Predicted effects of point mutations in a nanobody against a bacterial anti-sigma factor antagonist

The target is an anti-sigma factor antagonist from Bacteria, possibly one domain of a longer protein. Proteins of this family help control transcription by binding an anti-sigma factor, which releases the sigma factor it holds. The sequence used here is: MELSEKKAGKVTVLTLDGRLDASSATDFKDTIKRLIGNNEKFLVIDMKDVTFVDSTGLGGLISCLRNINKANGEIKISSLRDDVRAIFELTRLHSLFEIFHDEQTAVAHFED

The site on the target is built mainly from two helical stretches. One contributes Ser55, Thr56, Leu58, Gly59, Ile62 and Arg66, and the other Ile87, Glu89, Leu90, Thr91, Leu93, Ser95 and Leu96. Loop residues Phe52, Val53, Asp54 and Arg92 lie alongside. The surface is thus largely greasy, with small hydroxyl side chains and a few charges around it.

The binder is a nanobody of 112 residues, numbered sequentially along the chain. The starting sequence is: EVQLVESGGGLVQAGGSLRLSCVASGIISRFGLSAWYRQPPGNERDWVATIIEDYKQYADSVKGRFTVSRDNAKNTLYLQMNSLEPEDTATYYCWDYFDDIWGQGTLVTVSS

Predicted structure:
């Protein structure tokens, strides 16, 4: 899985490309830990290019939510593909995370 | 081929308890990302509980009364149901992400 970062004001947009699974969960969690350590705690996780998720990957995402909340930050999710969105709905993860159609809308909601 | 088999349903008086089991056959399923649903008579299937690794989430109507758990050594997902009410009467289904499959269901009837 490839990770890329960009800044949009106080918000850091982290774009995930590939599989959010057991093979990538550690790199994802380490990236979030580094961002928190740098006081970058307002995050959009853009999942437009995430093609697969498993329990370890989703467990990693939930762990990151907990850590960001402890740091008084916020995570929003954008651009879920239909098959990944179905998993979120079946497991009710869509009630745990704020989910947006696109990155720009997610970033805009930090200004509320 | 993997099949899910629910068991443990039956007739119980209000205030009683039941433990449902969901056993996966064939390929080892870890139940790392799984859910319980229920279908009341004449109604649609409603979400009950989710387990993702060690994270657990419950519908408001069952929170504090129901507990989801798993035993990976037995390849089994559990739903412990306490303080049962007549409105808990339904056919209960397990779902597992790994093969995106549902069990056949087990009927729970709670009498007043």
């Amino acid at each position: 899985m490839e990770l890329s970062e960009k800044k949009a004001g106080k918000v850091t947009v982290l774009t995930l490309d590939g599989r959010l699974d057991a093979s990538s969960a550690t790199d994802f969690k380490d990236t979030i830990k580094r961002l928190i350590g740098n006081n970058e705690k307002f995050l959009v996780i853009d999942m437009k290019d995430v093609t697969f998720v498993d329990s370890t990957g989703l467990g990693g995402l939930i762990s990151c939510l907990r850590n960001i909340n402890k740091a008084n930050g916020e995570i929003k999710i954008s651009s879920l593909r239909d098959d990944v969105r179905a998993i979120f709905e079946l497991t009710r993860l869509h009630s745990l995370f704020e989910i947006f159609h696109d990155e720009q809308t997610a970033v805009a909601h930090f200004e509320d | 081929e993997v099949q899910l088999v629910e068991s443990g349903g039956g007739l119980v008086q209000a205030g009683g308890s039941l433990r449902l089991s969901c056993v996966a056959s064939g390929i080892i399923s870890r139940f790392g990302l799984s859910a319980w649903y229920r279908q009341p008579p004449g109604n649609e299937r409603d979400w009950v509980a989710t387990i993702i690794e060690d994270y657990k989430q419950y519908a408001d109507s069952v929170k504090g009364r129901f507990t989801v758990s798993r035993d990976n050594a037995k390849n089994t997902l559990y739903l412990q149901m306490n303080s049962l009410e007549p409105e808990d009467t339904a056919t209960y289904y397990c779902w597992d992400y790994f093969d995106d499959i549902w069990g056949q269901g087990t009927l729970v009837t709670v009498s007043s």

In the starting model, binder residues Leu33 (CDR1), Ile52 (CDR2) and Trp95 (CDR3) supply hydrophobic contacts. Thr50, Glu53 and Gln57 of CDR2 hydrogen-bond to target Thr91 (backbone), Ser55 and Ser95. Tyr55 in CDR2 packs against Ile62 and Leu96, and Tyr97 in CDR3 hydrogen-bonds to the backbone of Val53. Structures and binding effects alike are computed, not measured, and may be mistaken. Each mutant below is compared with the parent sequence, meaning the best design up to that point.

With G32N in place, binding is predicted to rise. Position 32 is in CDR1, where glycine only grazes target Ser55, and the asparagine does little more. Elsewhere, binder Ile52 no longer packs against Leu58. The contacts therefore do not account for the gain. Asn32 is carried forward in the parent sequence.

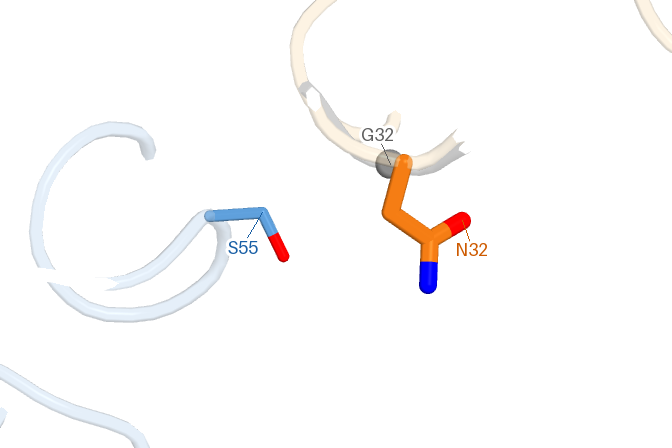
Close-up of G32N near target Ser55, with the old side chain in gray, the new one in orange and the target residue in blue. Here and below, any dashes link polar atoms that lie close in one sampled model; the text counts only contacts that most of the models share.

I52L is predicted to diminish affinity greatly. Ile52 is in CDR2 and, in the parent sequence, packs against target Ser55, Ile62 and Leu93. The model of the leucine mutant does not settle on a reliable placement, so no new contacts can be read. Leucine is as greasy as isoleucine and has the same number of atoms, so the difference probably lies in shape. The parent sequence keeps Ile52.

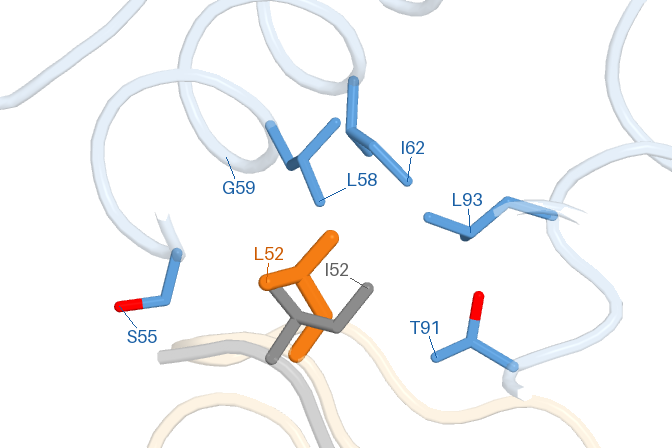
Close-up of I52L with target residues Ser55, Leu58, Gly59, Ile62, Thr91 and Leu93.

Variant E53F is annotated as strongly affinity-lowering, again by prediction. Glu53, in CDR2, hydrogen-bonds to target Ser55 and packs against Ser55 and Thr56. Phenylalanine cannot make that hydrogen bond with its side chain, and it is bulkier, which may be part of the problem. The mutant has no dependable modelled pose, so this remains a guess. Glu53 stays.

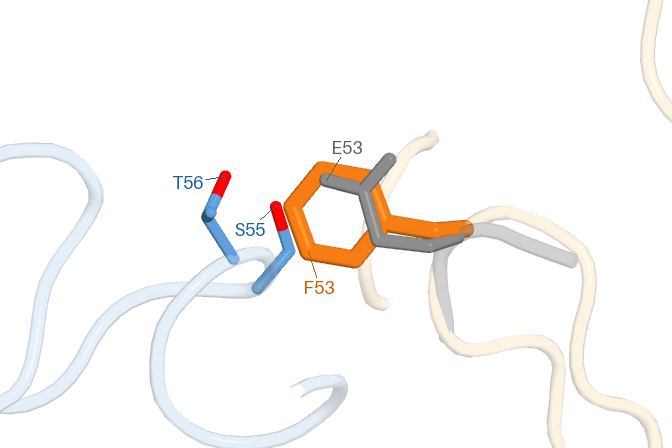
Close-up of E53F, laid onto the pose of the earlier design, with target residues Ser55 and Thr56.

With I52P in place, binding is predicted to fall sharply. The isoleucine being replaced sits in CDR2 against Ser55, Ile62 and Leu93 of the target. Proline is smaller and has a rigid ring that constrains the chain, so it plausibly disturbs the loop as well as the packing. The model offers no trustworthy arrangement to test this. The parent sequence is unchanged.

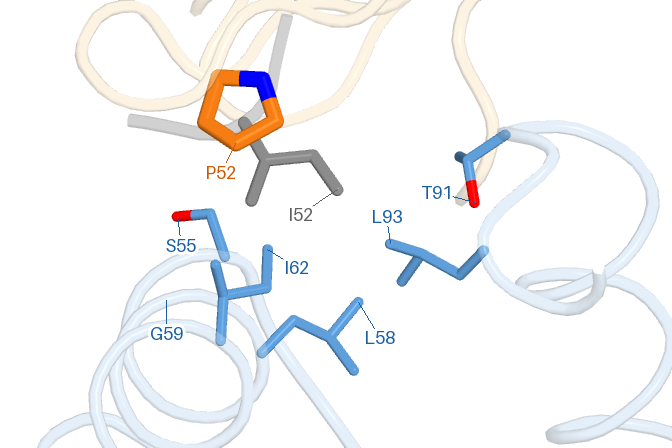
Close-up of I52P, laid onto the pose of the earlier design, with target residues Ser55, Leu58, Gly59, Ile62, Thr91 and Leu93.

L33K seems, in the prediction, to diminish affinity by a wide margin. Leu33 belongs to CDR1 and packs against target Ser55, Leu58 and Thr91. Lysine brings a positive charge to a spot where the parent sequence has a greasy side chain, and burying that charge would probably be costly. The mutant's own contacts cannot be read with confidence. Leu33 is retained.

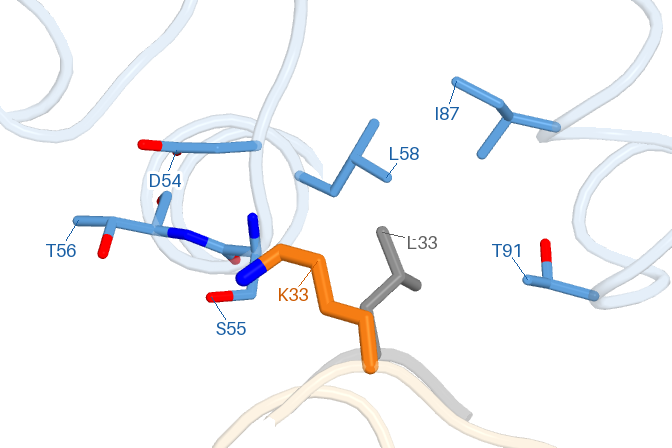
Close-up of L33K, laid onto the pose of the earlier design, with target residues Asp54, Ser55, Thr56, Leu58, Ile87 and Thr91.

Variant E53L is annotated as affinity-preserving, within the limits of the prediction. Glu53 in CDR2 gives up its hydrogen bond to target Ser55 and its packing on Thr56, while the leucine still packs against Ser55. A greasy side chain of moderate size may offset the lost polar contact. As the mutant is no better than the parent sequence, Glu53 is kept.

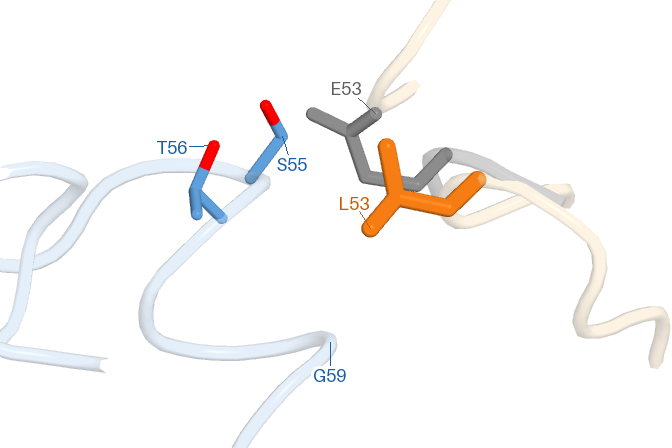
Close-up of E53L with target residues Ser55, Thr56 and Gly59.

With Y97D in place, binding is predicted to fall, by a plain margin. Tyr97 is in CDR3, where its side chain hydrogen-bonds to the backbone of target Val53 and packs against Ile87. Aspartate loses both contacts and only brushes Ser55. Its neighbors shift too: binder Asn32 now hydrogen-bonds to and packs on Ser55, and Tyr37 packs on Leu90, but Leu33 loses Leu58 and Glu53 loses Ser55. The small, charged side chain probably cannot replace the large aromatic one. Tyr97 stays in the parent sequence.

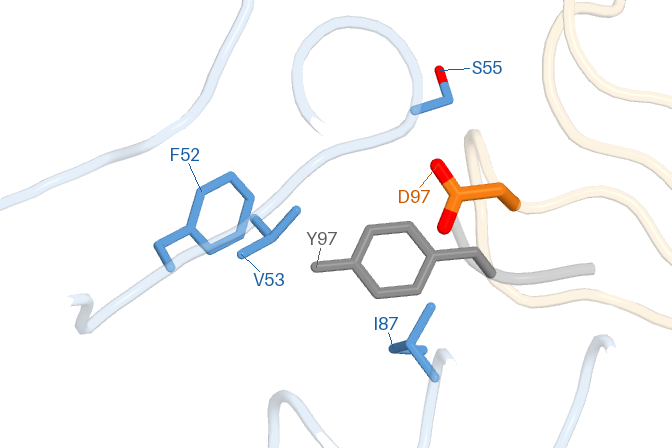
Close-up of Y97D with target residues Phe52, Val53, Ser55 and Ile87.

W95H is predicted to diminish affinity severely. Trp95, in CDR3, packs against target Leu90 and Thr91. Histidine is also a ring, but a smaller and more polar one, so it likely covers less of this greasy patch. No reliable pose emerges for the mutant, and the parent sequence keeps Trp95.

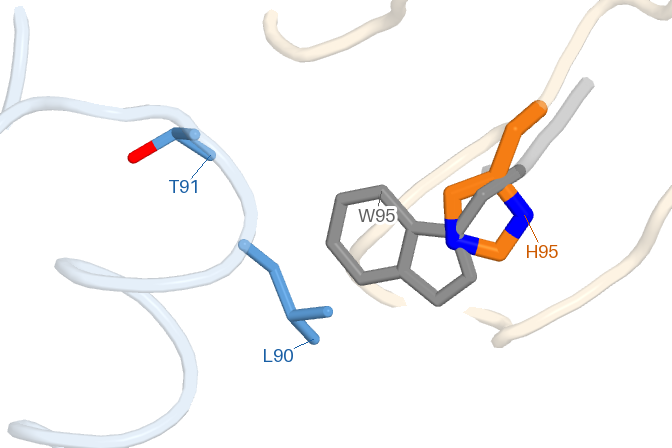
Close-up of W95H with target residues Leu90 and Thr91.

Variant Y55D is annotated as affinity-lowering in the prediction, clearly though not drastically. Tyr55 in CDR2 packs against target Ile62, Arg66 and Leu96. Aspartate keeps Ile62 and forms a salt bridge with Arg66, but loses Leu96. Nearby, binder Ile52 gains Leu58, while Gln57 exchanges its hydrogen bond to Ser95 for packing on Leu96. The new salt bridge apparently does not make up for the lost aromatic surface. Tyr55 remains.

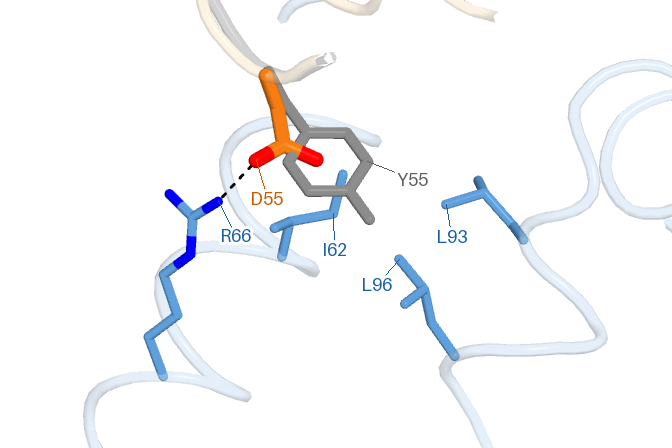
Close-up of Y55D with target residues Ile62, Arg66, Leu93 and Leu96.

With L33F in place, binding is predicted to fall far below that of the parent sequence. Leu33, the CDR1 residue against Ser55, Leu58 and Thr91, gives way to a side chain that is still greasy but larger and aromatic. Hydrophobicity alone therefore does not seem to be enough here, and size may be the obstacle. The modelled pose is too uncertain to show where the ring goes. Leu33 is kept.

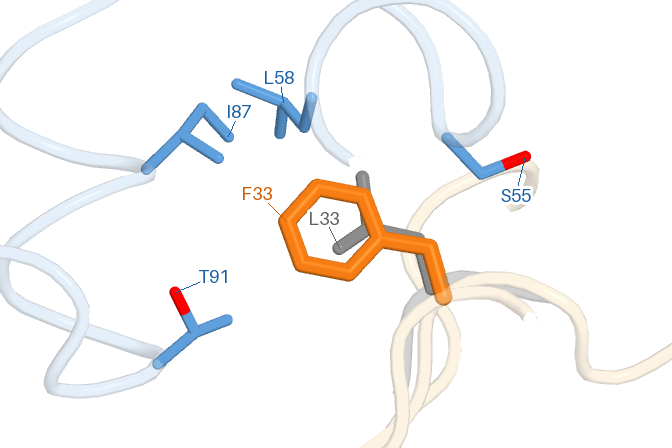
Close-up of L33F with target residues Ser55, Leu58, Ile87 and Thr91.

T50N seems to diminish affinity heavily, according to the prediction. Thr50 is in CDR2, and its side chain hydrogen-bonds to the backbone of target Thr91 while also packing on that residue. Asparagine can hydrogen-bond as well, but it is larger and lacks threonine's methyl group, so it may fit less well. Its contacts cannot be determined with confidence. The parent sequence keeps Thr50.

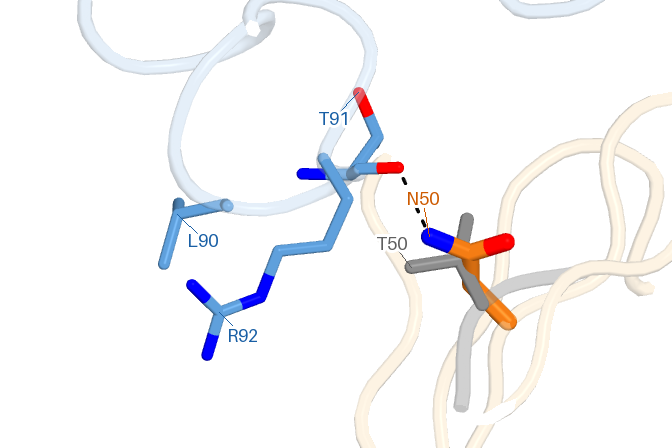
Close-up of T50N with target residues Leu90, Thr91 and Arg92.

Variant L33N is annotated as strongly affinity-lowering by the prediction. The CDR1 leucine packs against target Ser55, Leu58 and Thr91, and asparagine is close to it in size but polar. The loss of greasy character is the likeliest reason, although the mutant has no firm modelled pose. Leu33 is again retained.

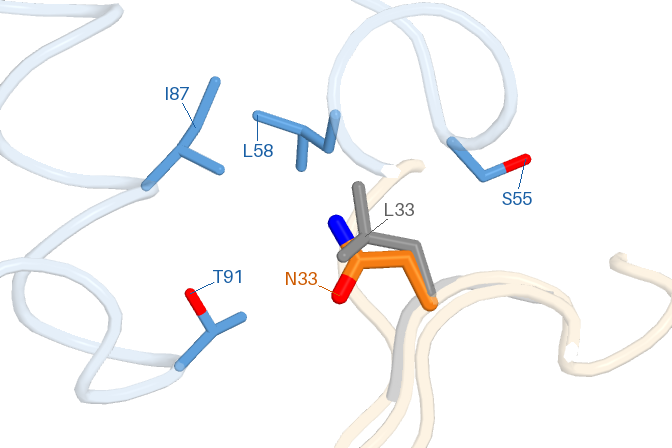
Close-up of L33N with target residues Ser55, Leu58, Ile87 and Thr91.

With Q57M in place, binding is predicted to rise. Gln57, toward the end of CDR2, makes a hydrogen bond to target Ser95. Methionine gives that up and packs instead against Arg92, Leu93 and Leu96. Exchanging one polar contact for a broader greasy one probably suits the two leucines. Met57 joins Asn32 in the parent sequence.

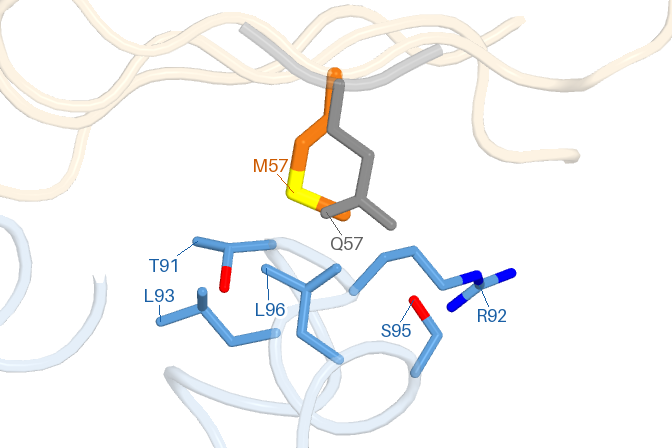
Close-up of Q57M with target residues Thr91, Arg92, Leu93, Ser95 and Leu96.

T50L is predicted to diminish affinity to a large degree. In the parent sequence, the CDR2 threonine both packs on target Thr91 and hydrogen-bonds to its backbone. Leucine's side chain cannot form that bond and is bulkier, and either change could contribute. The model does not place the mutant reliably, and Thr50 stays.

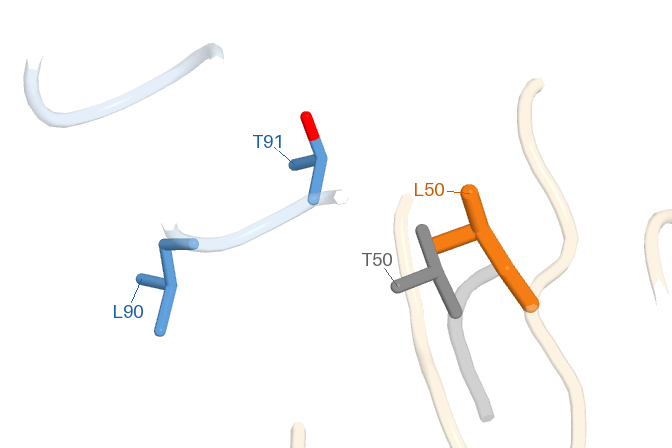
Close-up of T50L with target residues Leu90 and Thr91.

Variant W95M is annotated as strongly affinity-lowering, on computed evidence only. Trp95 in CDR3 lies against target Leu90 and Thr91. Methionine is greasy but smaller and not aromatic, so it probably leaves part of the surface uncovered. The mutant's pose is not dependable enough to confirm this. Trp95 is kept.

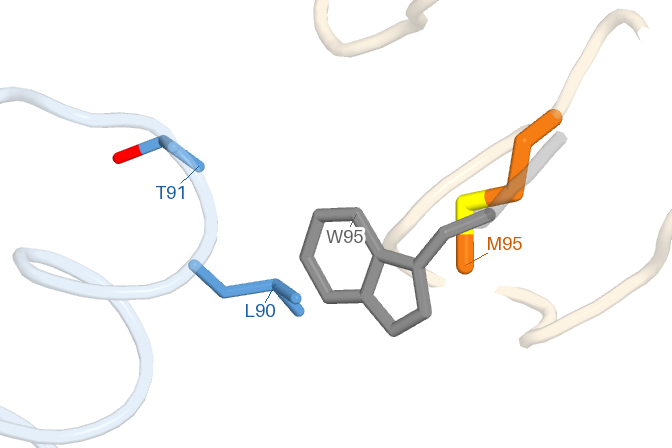
Close-up of W95M with target residues Leu90 and Thr91.

With D100G in place, binding is predicted to rise. Asp100 is late in CDR3 and has no steady contact with the target, and neither does the glycine that replaces it. The contacts leave the gain unexplained. Removing a negative charge or loosening the loop might matter, but nothing here tests either idea. Gly100 enters the parent sequence beside Asn32 and Met57.

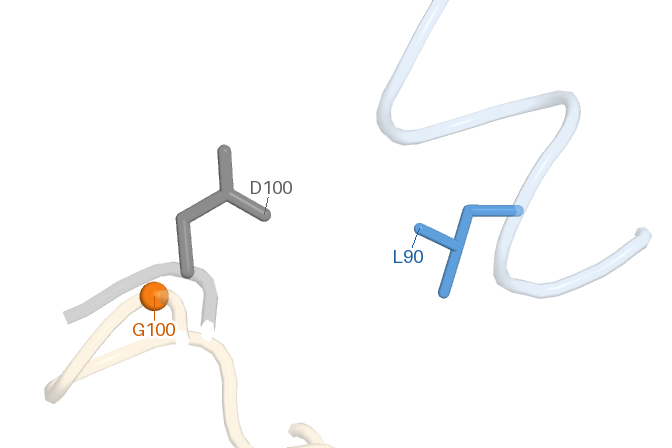
Close-up of D100G with target residue Leu90.

E53F, now tried in this newer parent sequence, again seems to diminish affinity greatly in the prediction. This time the pose can be read. The phenylalanine loses the hydrogen bond to target Ser55 but packs against Ser55, Thr56 and Gly59. Binder Leu33 exchanges Leu58 for Thr91, and Tyr97 gains Asp54. More packing at position 53 thus does not bring better predicted binding, perhaps because the ring is too bulky. Glu53 remains.

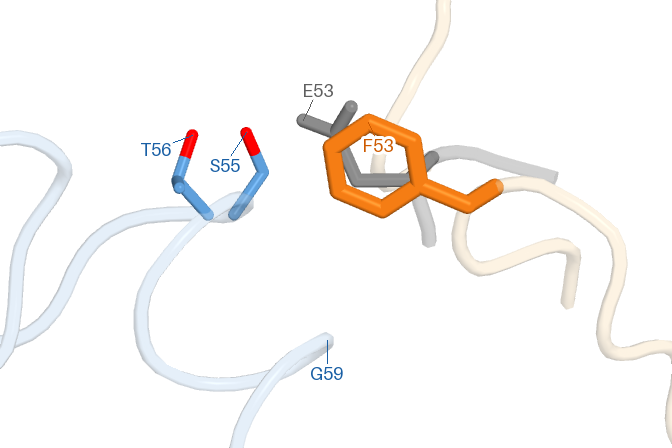
Close-up of E53F with target residues Ser55, Thr56 and Gly59.

Variant E53D is annotated as strongly affinity-lowering, again a prediction. The CDR2 glutamate hydrogen-bonds to target Ser55 and packs on Ser55 and Thr56, whereas aspartate only packs on Ser55. Its charge is the same but its side chain is shorter, which may reduce its reach. The contacts are not the whole story, since leucine kept the same single contact in an earlier parent sequence without a predicted loss. Glu53 is retained.

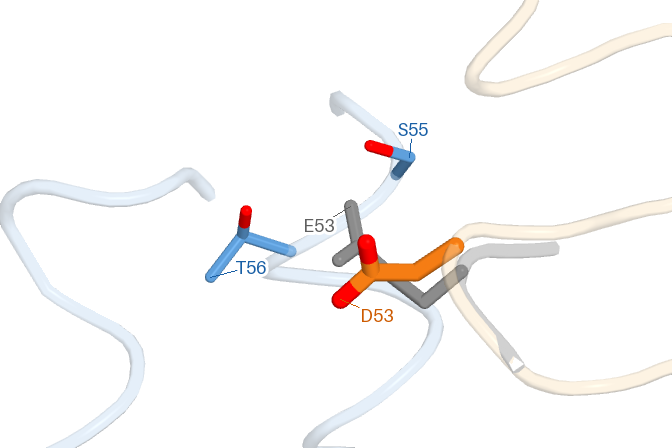
Close-up of E53D with target residues Ser55 and Thr56.

With Y55L in place, binding is predicted to fall by a plain margin. Tyr55 in CDR2 packs against target Ile62 and Leu96, and leucine keeps only Ile62. The smaller side chain, though greasy, probably covers too little of the site. The parent sequence keeps Tyr55.

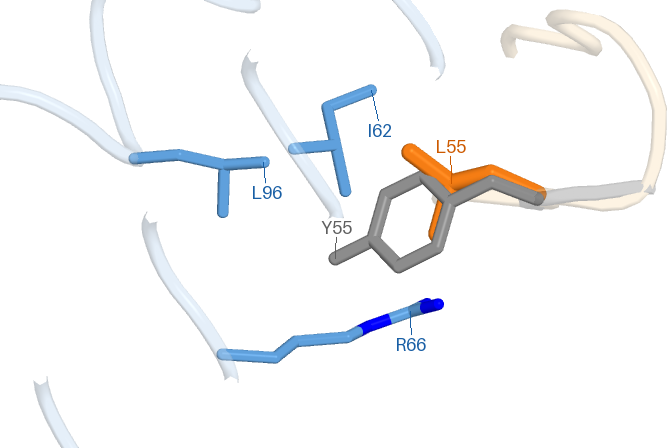
Close-up of Y55L with target residues Ile62, Arg66 and Leu96.

The best design is therefore the starting nanobody with G32N + Q57M + D100G, and its predicted binding is far better than that of the start. Its full sequence is: EVQLVESGGGLVQAGGSLRLSCVASGIISRFNLSAWYRQPPGNERDWVATIIEDYKMYADSVKGRFTVSRDNAKNTLYLQMNSLEPEDTATYYCWDYFDGIWGQGTLVTVSS

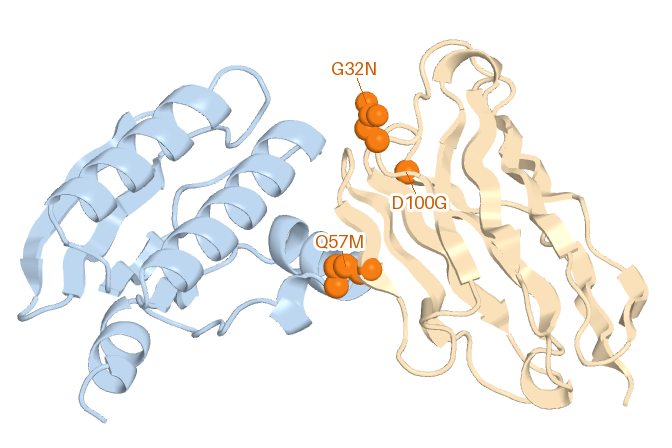
The whole final complex, with the target in pale blue, the binder in pale orange and the side chains that differ from the start as orange spheres.

Taken together, the predictions favor a binder that lays a well-fitted greasy surface across the two helical stretches of this target and adds a few hydrogen bonds. Position 33 calls for leucine against Ser55 and Leu58, as lysine, asparagine and phenylalanine are all predicted to be much worse. Position 52 calls for isoleucine against Ser55, Leu58, Ile62 and Leu93, and even leucine is disfavored. Position 95 needs the broad ring system of tryptophan over Ile87, Leu90 and Thr91, since neither histidine nor methionine substitutes for it.

At position 50, a small side chain that can both pack on Thr91 and hydrogen-bond to its backbone is favored over asparagine or leucine. Tyrosine is preferred at position 55, beside Ile62 and Leu96, over both aspartate and leucine. It is also preferred at position 97, by Val53 and Ile87, though only aspartate is tried there. Position 57 does better with a flexible greasy side chain reaching Arg92, Leu93 and Leu96 than with glutamine.

Position 53 is harder to summarize: glutamate and leucine are predicted to be about equal, while aspartate and phenylalanine are poor, so neither charge nor added packing is a safe guide. The gains from asparagine at 32 and glycine at 100 come without contacts that explain them, and are better treated as observations than as rules. What the predictions advise against is placing charge or extra bulk at position 33, trimming the large aromatic residues at 55, 95 and 97, and assuming that a new salt bridge or a wider contact will repay the loss of a good fit.